Nanobody mutations against toxin ParE1/3/4

The target was toxin ParE1/3/4 from Sphingomonas.

Target sequence: MSVFCVEPTADQRLDEIYEFTADLWGEQQADLYIQRLFDRFAAIAARRVPWRALPPDFGVPLYFARAEHHVVYWRERADRAIGIVTILHERMHQLERLRAVWEP

Starting nanobody, numbered sequentially along the chain: QVQLQESGGGLVQAGGSLRLSCAASGTISRSRFMGWYRQAPGKERELVAGITRGGWTYYADSVKGRFTISRDNAKNTVYLQMNSLKPEDTAVYYCAVPTERISLSPGDYDYWGQGTQVTVSS

Computed backbone of the complex, before any changes:
């Protein structure tokens, strides 16, 4: 079964995203936005969305996929579930990619 | 400390309906997810449905369109409306809260109710 969990860093990010959205647009909009992120987590776990792998490094493989105005980073767990590792705003994701290109 | 109390199980004919309730006590108002699991004899527990405080819902494919989960945050109570019941829905139904704030993985759950039997006769 394709299921997910939310790891501690991503959970903290969800709190931050909720608070930011609620401050600007109200709690109802924040609830809807978080629901859309959760729909995306489920779709990622089902492998129903485009994803990319980060270049190999010193650990388990990491993957990412777009979710609304954010980029979701995730990994496979030993139990075949996916772990949502962290969530970055799309602007921060773009900056990370630009830095990687700029410093060869 | 968290106590979970299921109710609403029973015997019903195929095609019938039941409504399960899970009342939570204590300070689980910070729990972001509550789930319904079921376990048939000789099988592992499986996640049937789950709901976040904000209203996001999950359903196993085997129950989509037949079961509806809802939550009353003021009462810390989750309901599972089960329609069009089939004999293969026969199981003990448990409500549960994960140790992690949000998980759909059964290995992440520390808080379980005692279970309520649902039996669907043909």
């Amino acid at each position: 079964m394709s299921v997910f969990c939310v790891e501690p860093t991503a959970d903290q990010r969800l709190d931050e995203i909720y608070e930011f959205t609620a401050d600007l647009w109200g709690e109802q909009q924040a609830d809807l936005y978080i629901q859309r992120l959760f729909d995306r987590f489920a779709a990622i776990a089902a492998r129903r969305v485009p994803w990319r792998a980060l270049p190999p490094d010193f650990g388990v493989p990491l993957y990412f996929a777009r979710a609304e105005h954010h980029v979701v980073y995730w990994r496979e767990r030993a139990d075949r579930a996916i772990g949502i590792v962290t969530i970055l705003h799309e602007r921060m994701h773009q900056l990370e990619r630009l830095r990687a290109v700029w410093e060869p | 400390q968290v106590q979970l109390q299921e109710s609403g199980g029973g015997l019903v004919q195929a095609g019938g309906s039941l409504r399960l309730s899970c009342a939570a006590s204590g300070t689980i108002s910070r729990s972001r997810f509550m789930g319904w699991y079921r376990q048939a004899p000789g099988k592992e527990r499986e996640l049937v449905a789950g709901i976040t405080r904000g209203g996001w819902t999950y359903y196993a494919d085997s129950v989509k369109g037949r079961f509806t989960i809802s939550r009353d945050n003021a009462k810390n109570t989750v309901y599972l409306q089960m329609n069009s019941l089939k004999p293969e829905d026969t199981a003990v139904y448990y409500c549960a809260v994960p140790t992690e704030r949000i998980s759909l993985s059964p290995g992440d759950y520390d808080y379980w109710g005692q279970g309520t039997q649902v039996t669907v006769s043909s």

All structures and binding outcomes here were computed, not measured.

Gly54His + Trp56Tyr + Ser103Tyr gave a large predicted loss against the starting design, the first template. In that template's CDR2, Gly54 made a backbone hydrogen bond to target Gln35, while Trp56 lay against target Phe4, Gln35 and Phe38 and hydrogen-bonded to Asp39. Ser103 in CDR3 touched target Cys5. The variant could not be placed reliably, and no single mutation could be blamed.

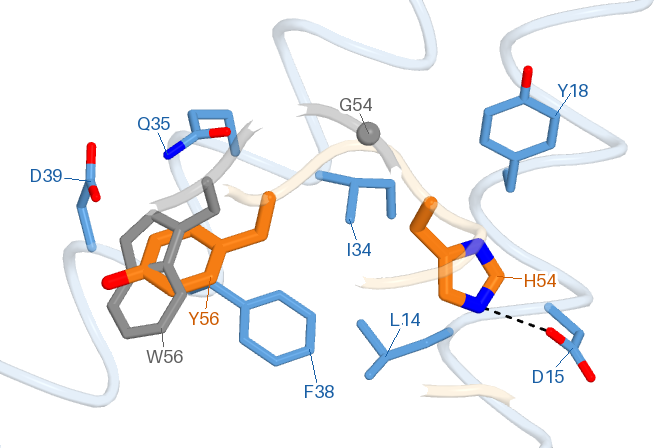
Trp56Tyr and Gly54His near target Gln35, Phe38 and Asp39, with old side chains gray, new ones orange and target residues blue. In every panel, a dashed line is a polar contact in that particular model; the description keeps to bonds found in a majority of the models.

Arg32His + Ser103Asn + Ser105Arg was strongly disfavored by the calculation, and its binding mode was uncertain. Arg32 in CDR1 had formed a salt bridge with target Asp15, which a shorter, mostly neutral histidine would struggle to keep. Ser105 in CDR3 had hydrogen-bonded to target Asp79, and arginine there may have been repelled by the target's nearby Arg77.

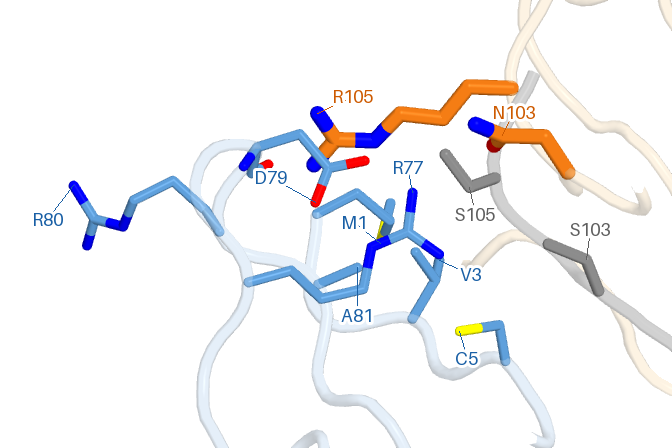
Ser105Arg and Ser103Asn laid onto the template's pose, near target Cys5, Arg77 and Asp79.

Met34Thr + Ser105Val + Gly107Ser produced a predicted gain and became the template. Position 105 traded its hydrogen bond to target Asp79 for packing against Arg77, whose long aliphatic stem can suit valine. Ser107 only grazed target Arg77 and Asp79, and position 34 in CDR1 had no stable contact before or after. Valine was a plausible contributor, but it was not isolated.

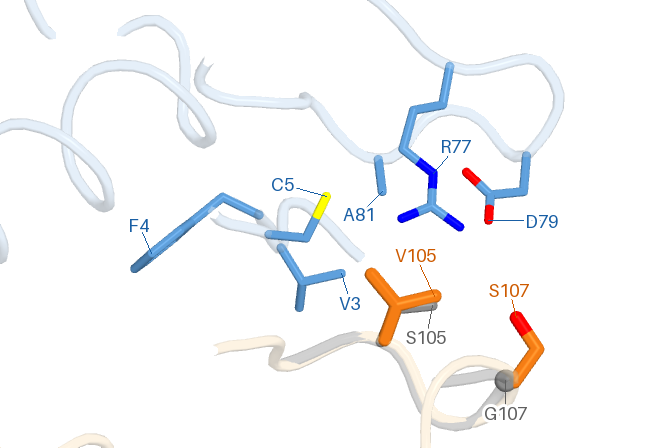
Ser105Val and Gly107Ser near target Arg77 and Asp79.

Arg32Lys + Trp56Ile + Leu104Ala was expected to hurt badly, and no dependable complex emerged. In the template, Arg32 paired with target Asp11 and Asp15. Leu104 in CDR3 rested on target Val3 and Phe4 and made a backbone-to-backbone hydrogen bond with Phe4. Lysine kept the charge, but the other two mutations removed much hydrophobic surface.

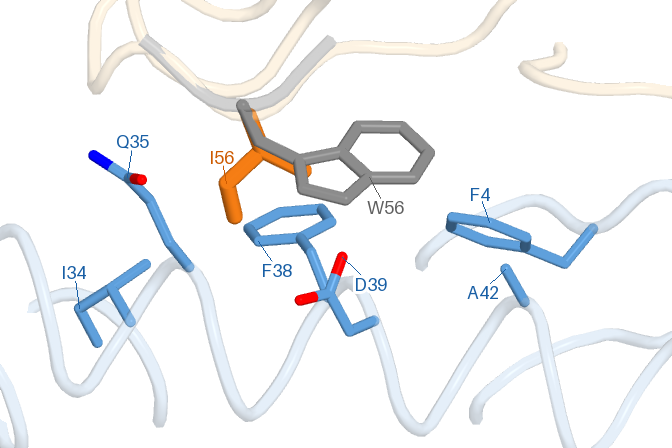
Trp56Ile laid onto the template's pose, near target Phe4, Phe38 and Asp39.

With Arg32Tyr + Leu104Trp + Ser107Arg, the predicted loss was large and the pose unresolved. Tyrosine could not supply a charge for the target's aspartates, tryptophan may have been too bulky for the leucine's site, and Arg107 put a positive charge near target Arg77. Any of these could have mattered.

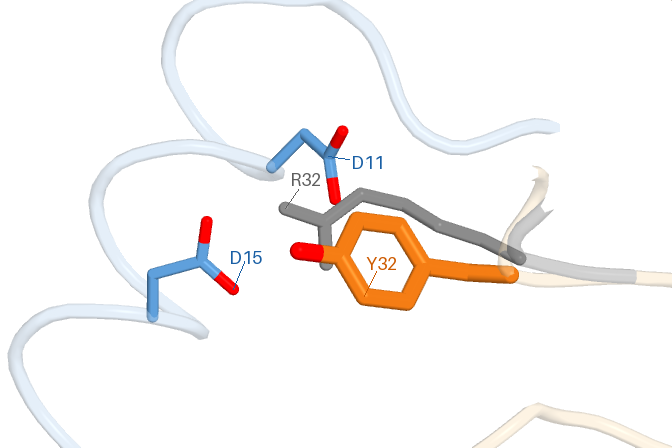
Arg32Tyr laid onto the template's pose, near target Asp11 and Asp15.

Trp56Ile alone was heavily disfavored, leaving no trustworthy pose. Isoleucine is hydrophobic, but it lacks both the broad ring that spanned target Phe4, Gln35 and Phe38 and a side-chain donor for Asp39. Greasiness alone was apparently not enough.

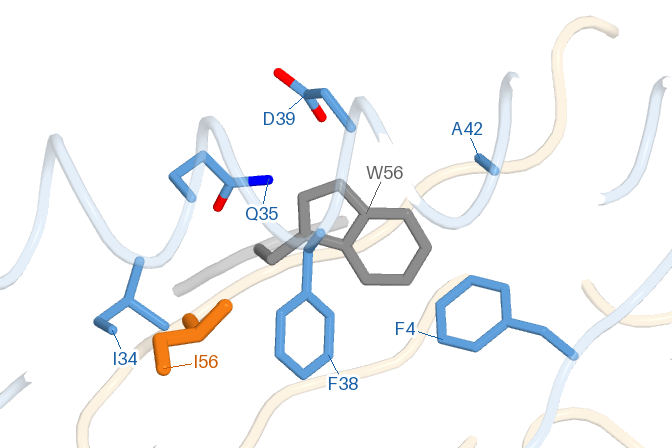
Trp56Ile near target Phe4, Gln35, Phe38 and Asp39.

Thr52Trp + Arg101Trp + Ile102Gln led to a steep predicted loss. Thr52 in CDR2 had touched target Phe38, and Trp52 reached Phe4 as well. In CDR3, Trp101 replaced a charge close to target Arg77 with packing on Val6, Glu7 and Pro8, while binder Arg53 gained a salt bridge to target Asp15. Gln102 kept the isoleucine's packing and backbone hydrogen bond with target Val6 but lost Phe38. A polar amide in that hydrophobic spot may have outweighed the added contacts.

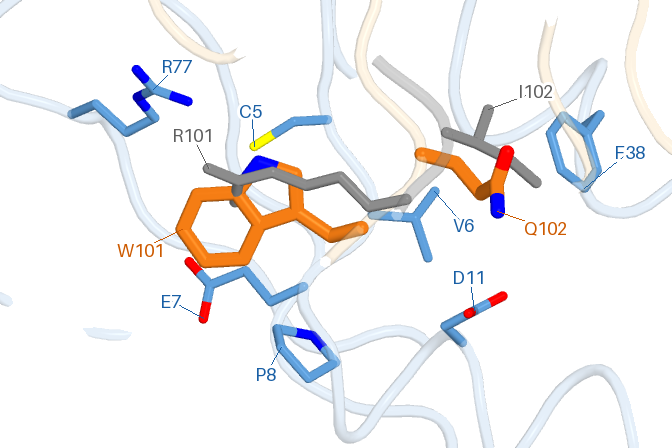
Ile102Gln and Arg101Trp near target Val6, Glu7, Pro8 and Phe38.

The calculation strongly disfavored Asp108Ile and could not settle on a complex. Asp108 in CDR3 had formed a salt bridge with target Arg77, which isoleucine cannot do. As a lone mutation, it suggested that this charge pair was an important anchor.

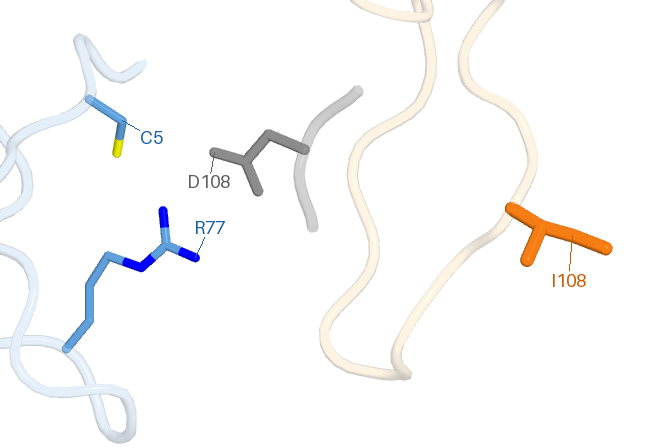
Asp108Ile laid onto the template's pose, near target Cys5 and Arg77.

Leu104Glu was expected to hurt severely, and its placement was unreliable. Glutamate could in principle keep the backbone hydrogen bond to target Phe4, so the likelier problem was a carboxylate pressed against the nonpolar Val3 and Phe4.

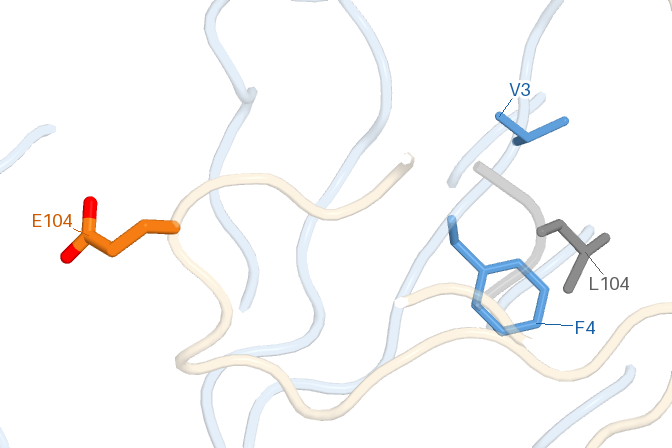
Leu104Glu laid onto the template's pose, beside target Val3 and Phe4.

Gly54Ser + Trp56Tyr + Ile102Leu brought a large predicted loss, with no convincing binding mode. Although chemically mild, the mutations altered the residue bonded to target Gln35 and both large side chains resting on Phe38. The fit there may have depended on exact shape.

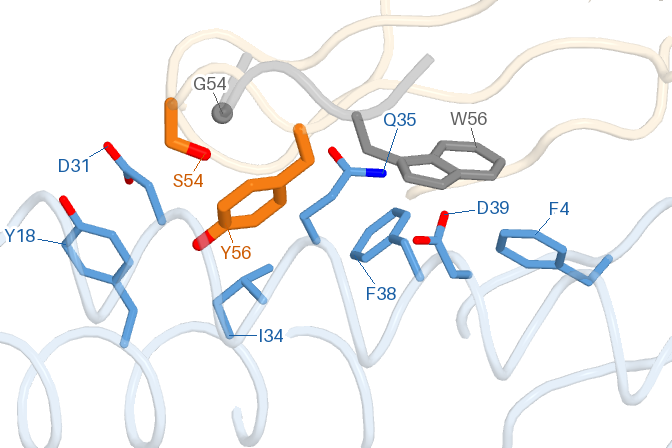
Trp56Tyr and Gly54Ser near target Gln35, Phe38 and Asp39.

Tyr109Leu was favored by the calculation and was carried forward as the template. Neither side chain at this CDR3 position made a lasting target contact. Elsewhere, binder Tyr58 gained packing against target Ala42, and Val105 against target Phe4. The effect was probably indirect, perhaps through how the loop settled.

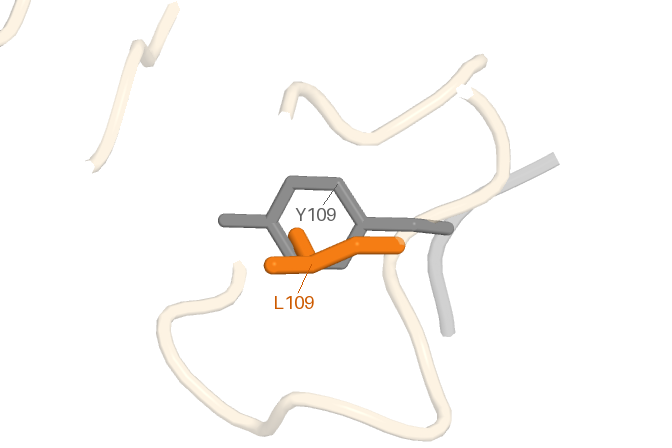
Tyr109Leu, with no target residue close enough to be drawn.

For Thr52Lys + Ser103Val + Leu104Arg, the outcome was a large predicted loss and an undetermined pose. Thr52 had only brushed target Phe38, Ser103 had touched Cys5, and Leu104 had covered Val3 and Phe4. Charges at 52 and 104 probably suited these nonpolar surfaces poorly, in line with Leu104Glu.

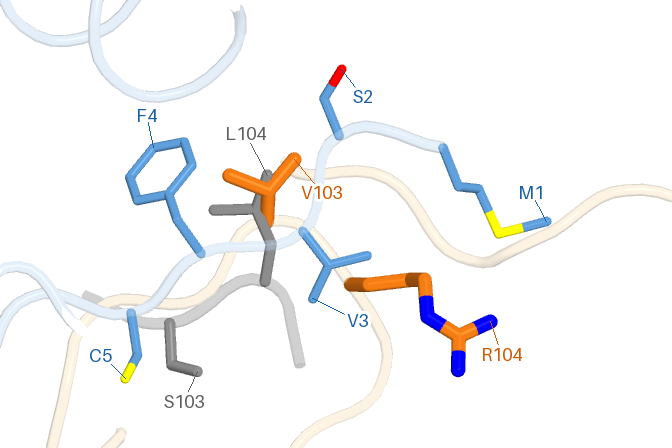
Leu104Arg and Ser103Val near target Val3, Phe4 and Cys5.

Gly55Ile + Tyr58Arg + Arg101Met was expected to hurt considerably. In CDR2, Ile55 leaned on target Asp31 and Gln35, where glycine had just skimmed Gln35. Arg58 kept the contact with target Ala42 and hydrogen-bonded to the backbone of Ser2, which tyrosine had rested against. Met101 touched target Cys5 and removed the like charge near Arg77. However, binder Gly54 lost its hydrogen bond to target Gln35, so bulk at 55 may have displaced the loop.

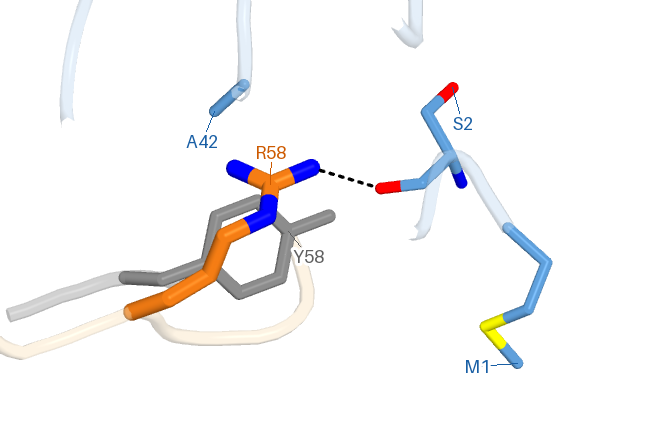
Tyr58Arg near target Met1, Ser2 and Ala42.

Trp56Thr + Arg101Tyr + Val105Ser came out as a major predicted loss, with the nanobody docked differently. Thr56 met target Ile34 instead of the tryptophan's partners, and Tyr101 grazed Glu7. Val105 had nestled among target Val3, Phe4, Arg77 and Ala81, whereas serine only skimmed Val60. Shrinking both hydrophobic side chains probably undermined the original pose.

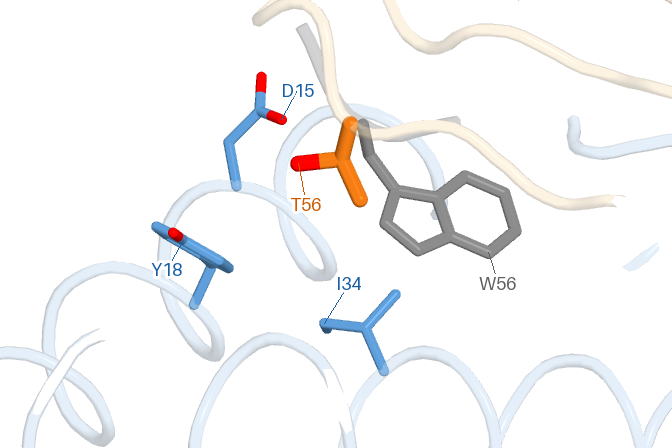
Trp56Thr near target Asp15, Tyr18 and Ile34, with the old binder laid onto the new pose.

Trp56Ile, now on the template carrying Leu109, was disfavored, though less sharply than before. Ile56 packed against target Ile34, Gln35 and Phe38 but lost Phe4 and the hydrogen bond to Asp39. Binder Thr57 took over hydrogen bonding to target Gln35 from Gly54. The loop seemed to adjust without making up for the missing indole.

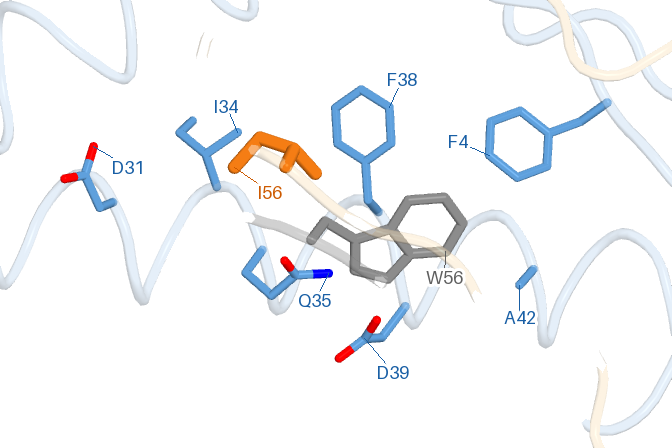
Trp56Ile near target Phe4, Ile34, Gln35, Phe38 and Asp39.

A large predicted loss followed Ile102Phe + Leu104Val + Ser107Asp. The backbone hydrogen bonds to target Val6 and Phe4 survived, and Phe102 added Phe4 to its packing partners. Val104 still touched target Val3 but no longer packed against Phe4, and Asp107 found no steady partner. Backbone pairing apparently could not compensate for an altered side-chain fit.

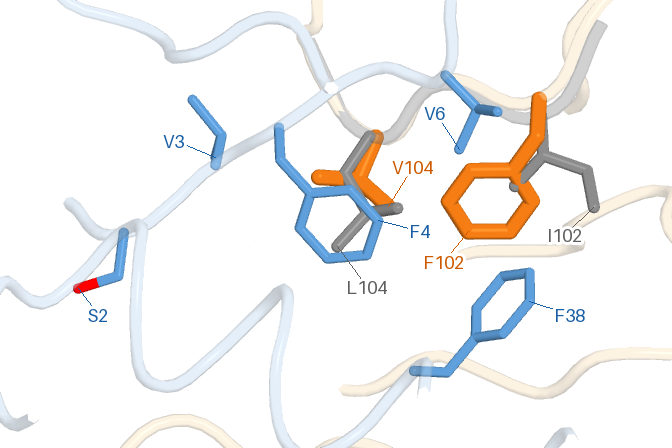
Ile102Phe and Leu104Val near target Val3, Phe4, Val6 and Phe38.

Ser31Ile + Thr99Leu + Ser103Thr was expected to help and became the template. Positions 31 in CDR1 and 99 in CDR3 had no stable target contact before or after, and Thr103 touched target Cys5 as serine had. Binder Arg32 lost its salt bridge to target Asp15 but kept Asp11. The contacts did not explain the gain.

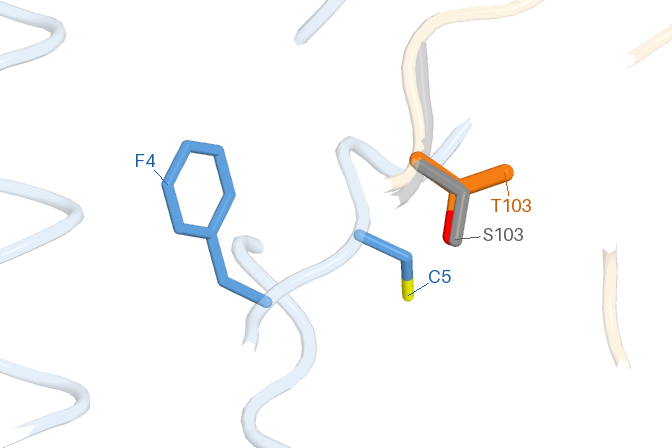
Ser103Thr beside target Phe4 and Cys5.

That template was the best design overall, with a confidently modelled interface and a large predicted gain over the start. It carried Ser31Ile + Met34Thr + Thr99Leu + Ser103Thr + Ser105Val + Gly107Ser + Tyr109Leu.

Final sequence: QVQLQESGGGLVQAGGSLRLSCAASGTISRIRFTGWYRQAPGKERELVAGITRGGWTYYADSVKGRFTISRDNAKNTVYLQMNSLKPEDTAVYYCAVPLERITLVPSDLDYWGQGTQVTVSS

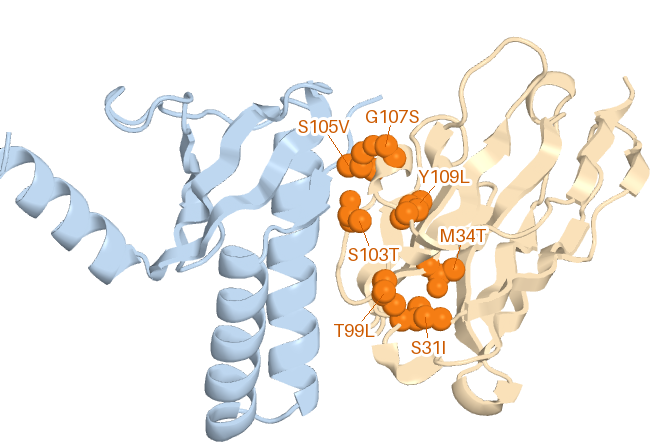
The final complex, with the target pale blue, the binder pale orange and side chains that differ from the start as orange spheres.

The predictions favored a CDR3 that paired its backbone with target Phe4 and Val6, with Ile102 against Val6 and Phe38, a small polar residue at 103 beside Cys5, and Leu104 and Val105 over Val3 and Phe4. In CDR2, they favored tryptophan at 56, covering target Phe4 and Phe38 and bonding to Asp39, with Gly54 and Gly55 left small beside Gln35. Binder Asp108 supplied the negative charge for target Arg77, and Arg32 the positive charge for Asp11. Single mutations gave the firmest evidence, for keeping Trp56, Leu104 and Asp108 and for leucine over tyrosine at 109. The calculations argued against shrinking the tryptophan, placing charges on the target's hydrophobic patch, removing the partner of Arg77, or adding contacts at the expense of these anchors.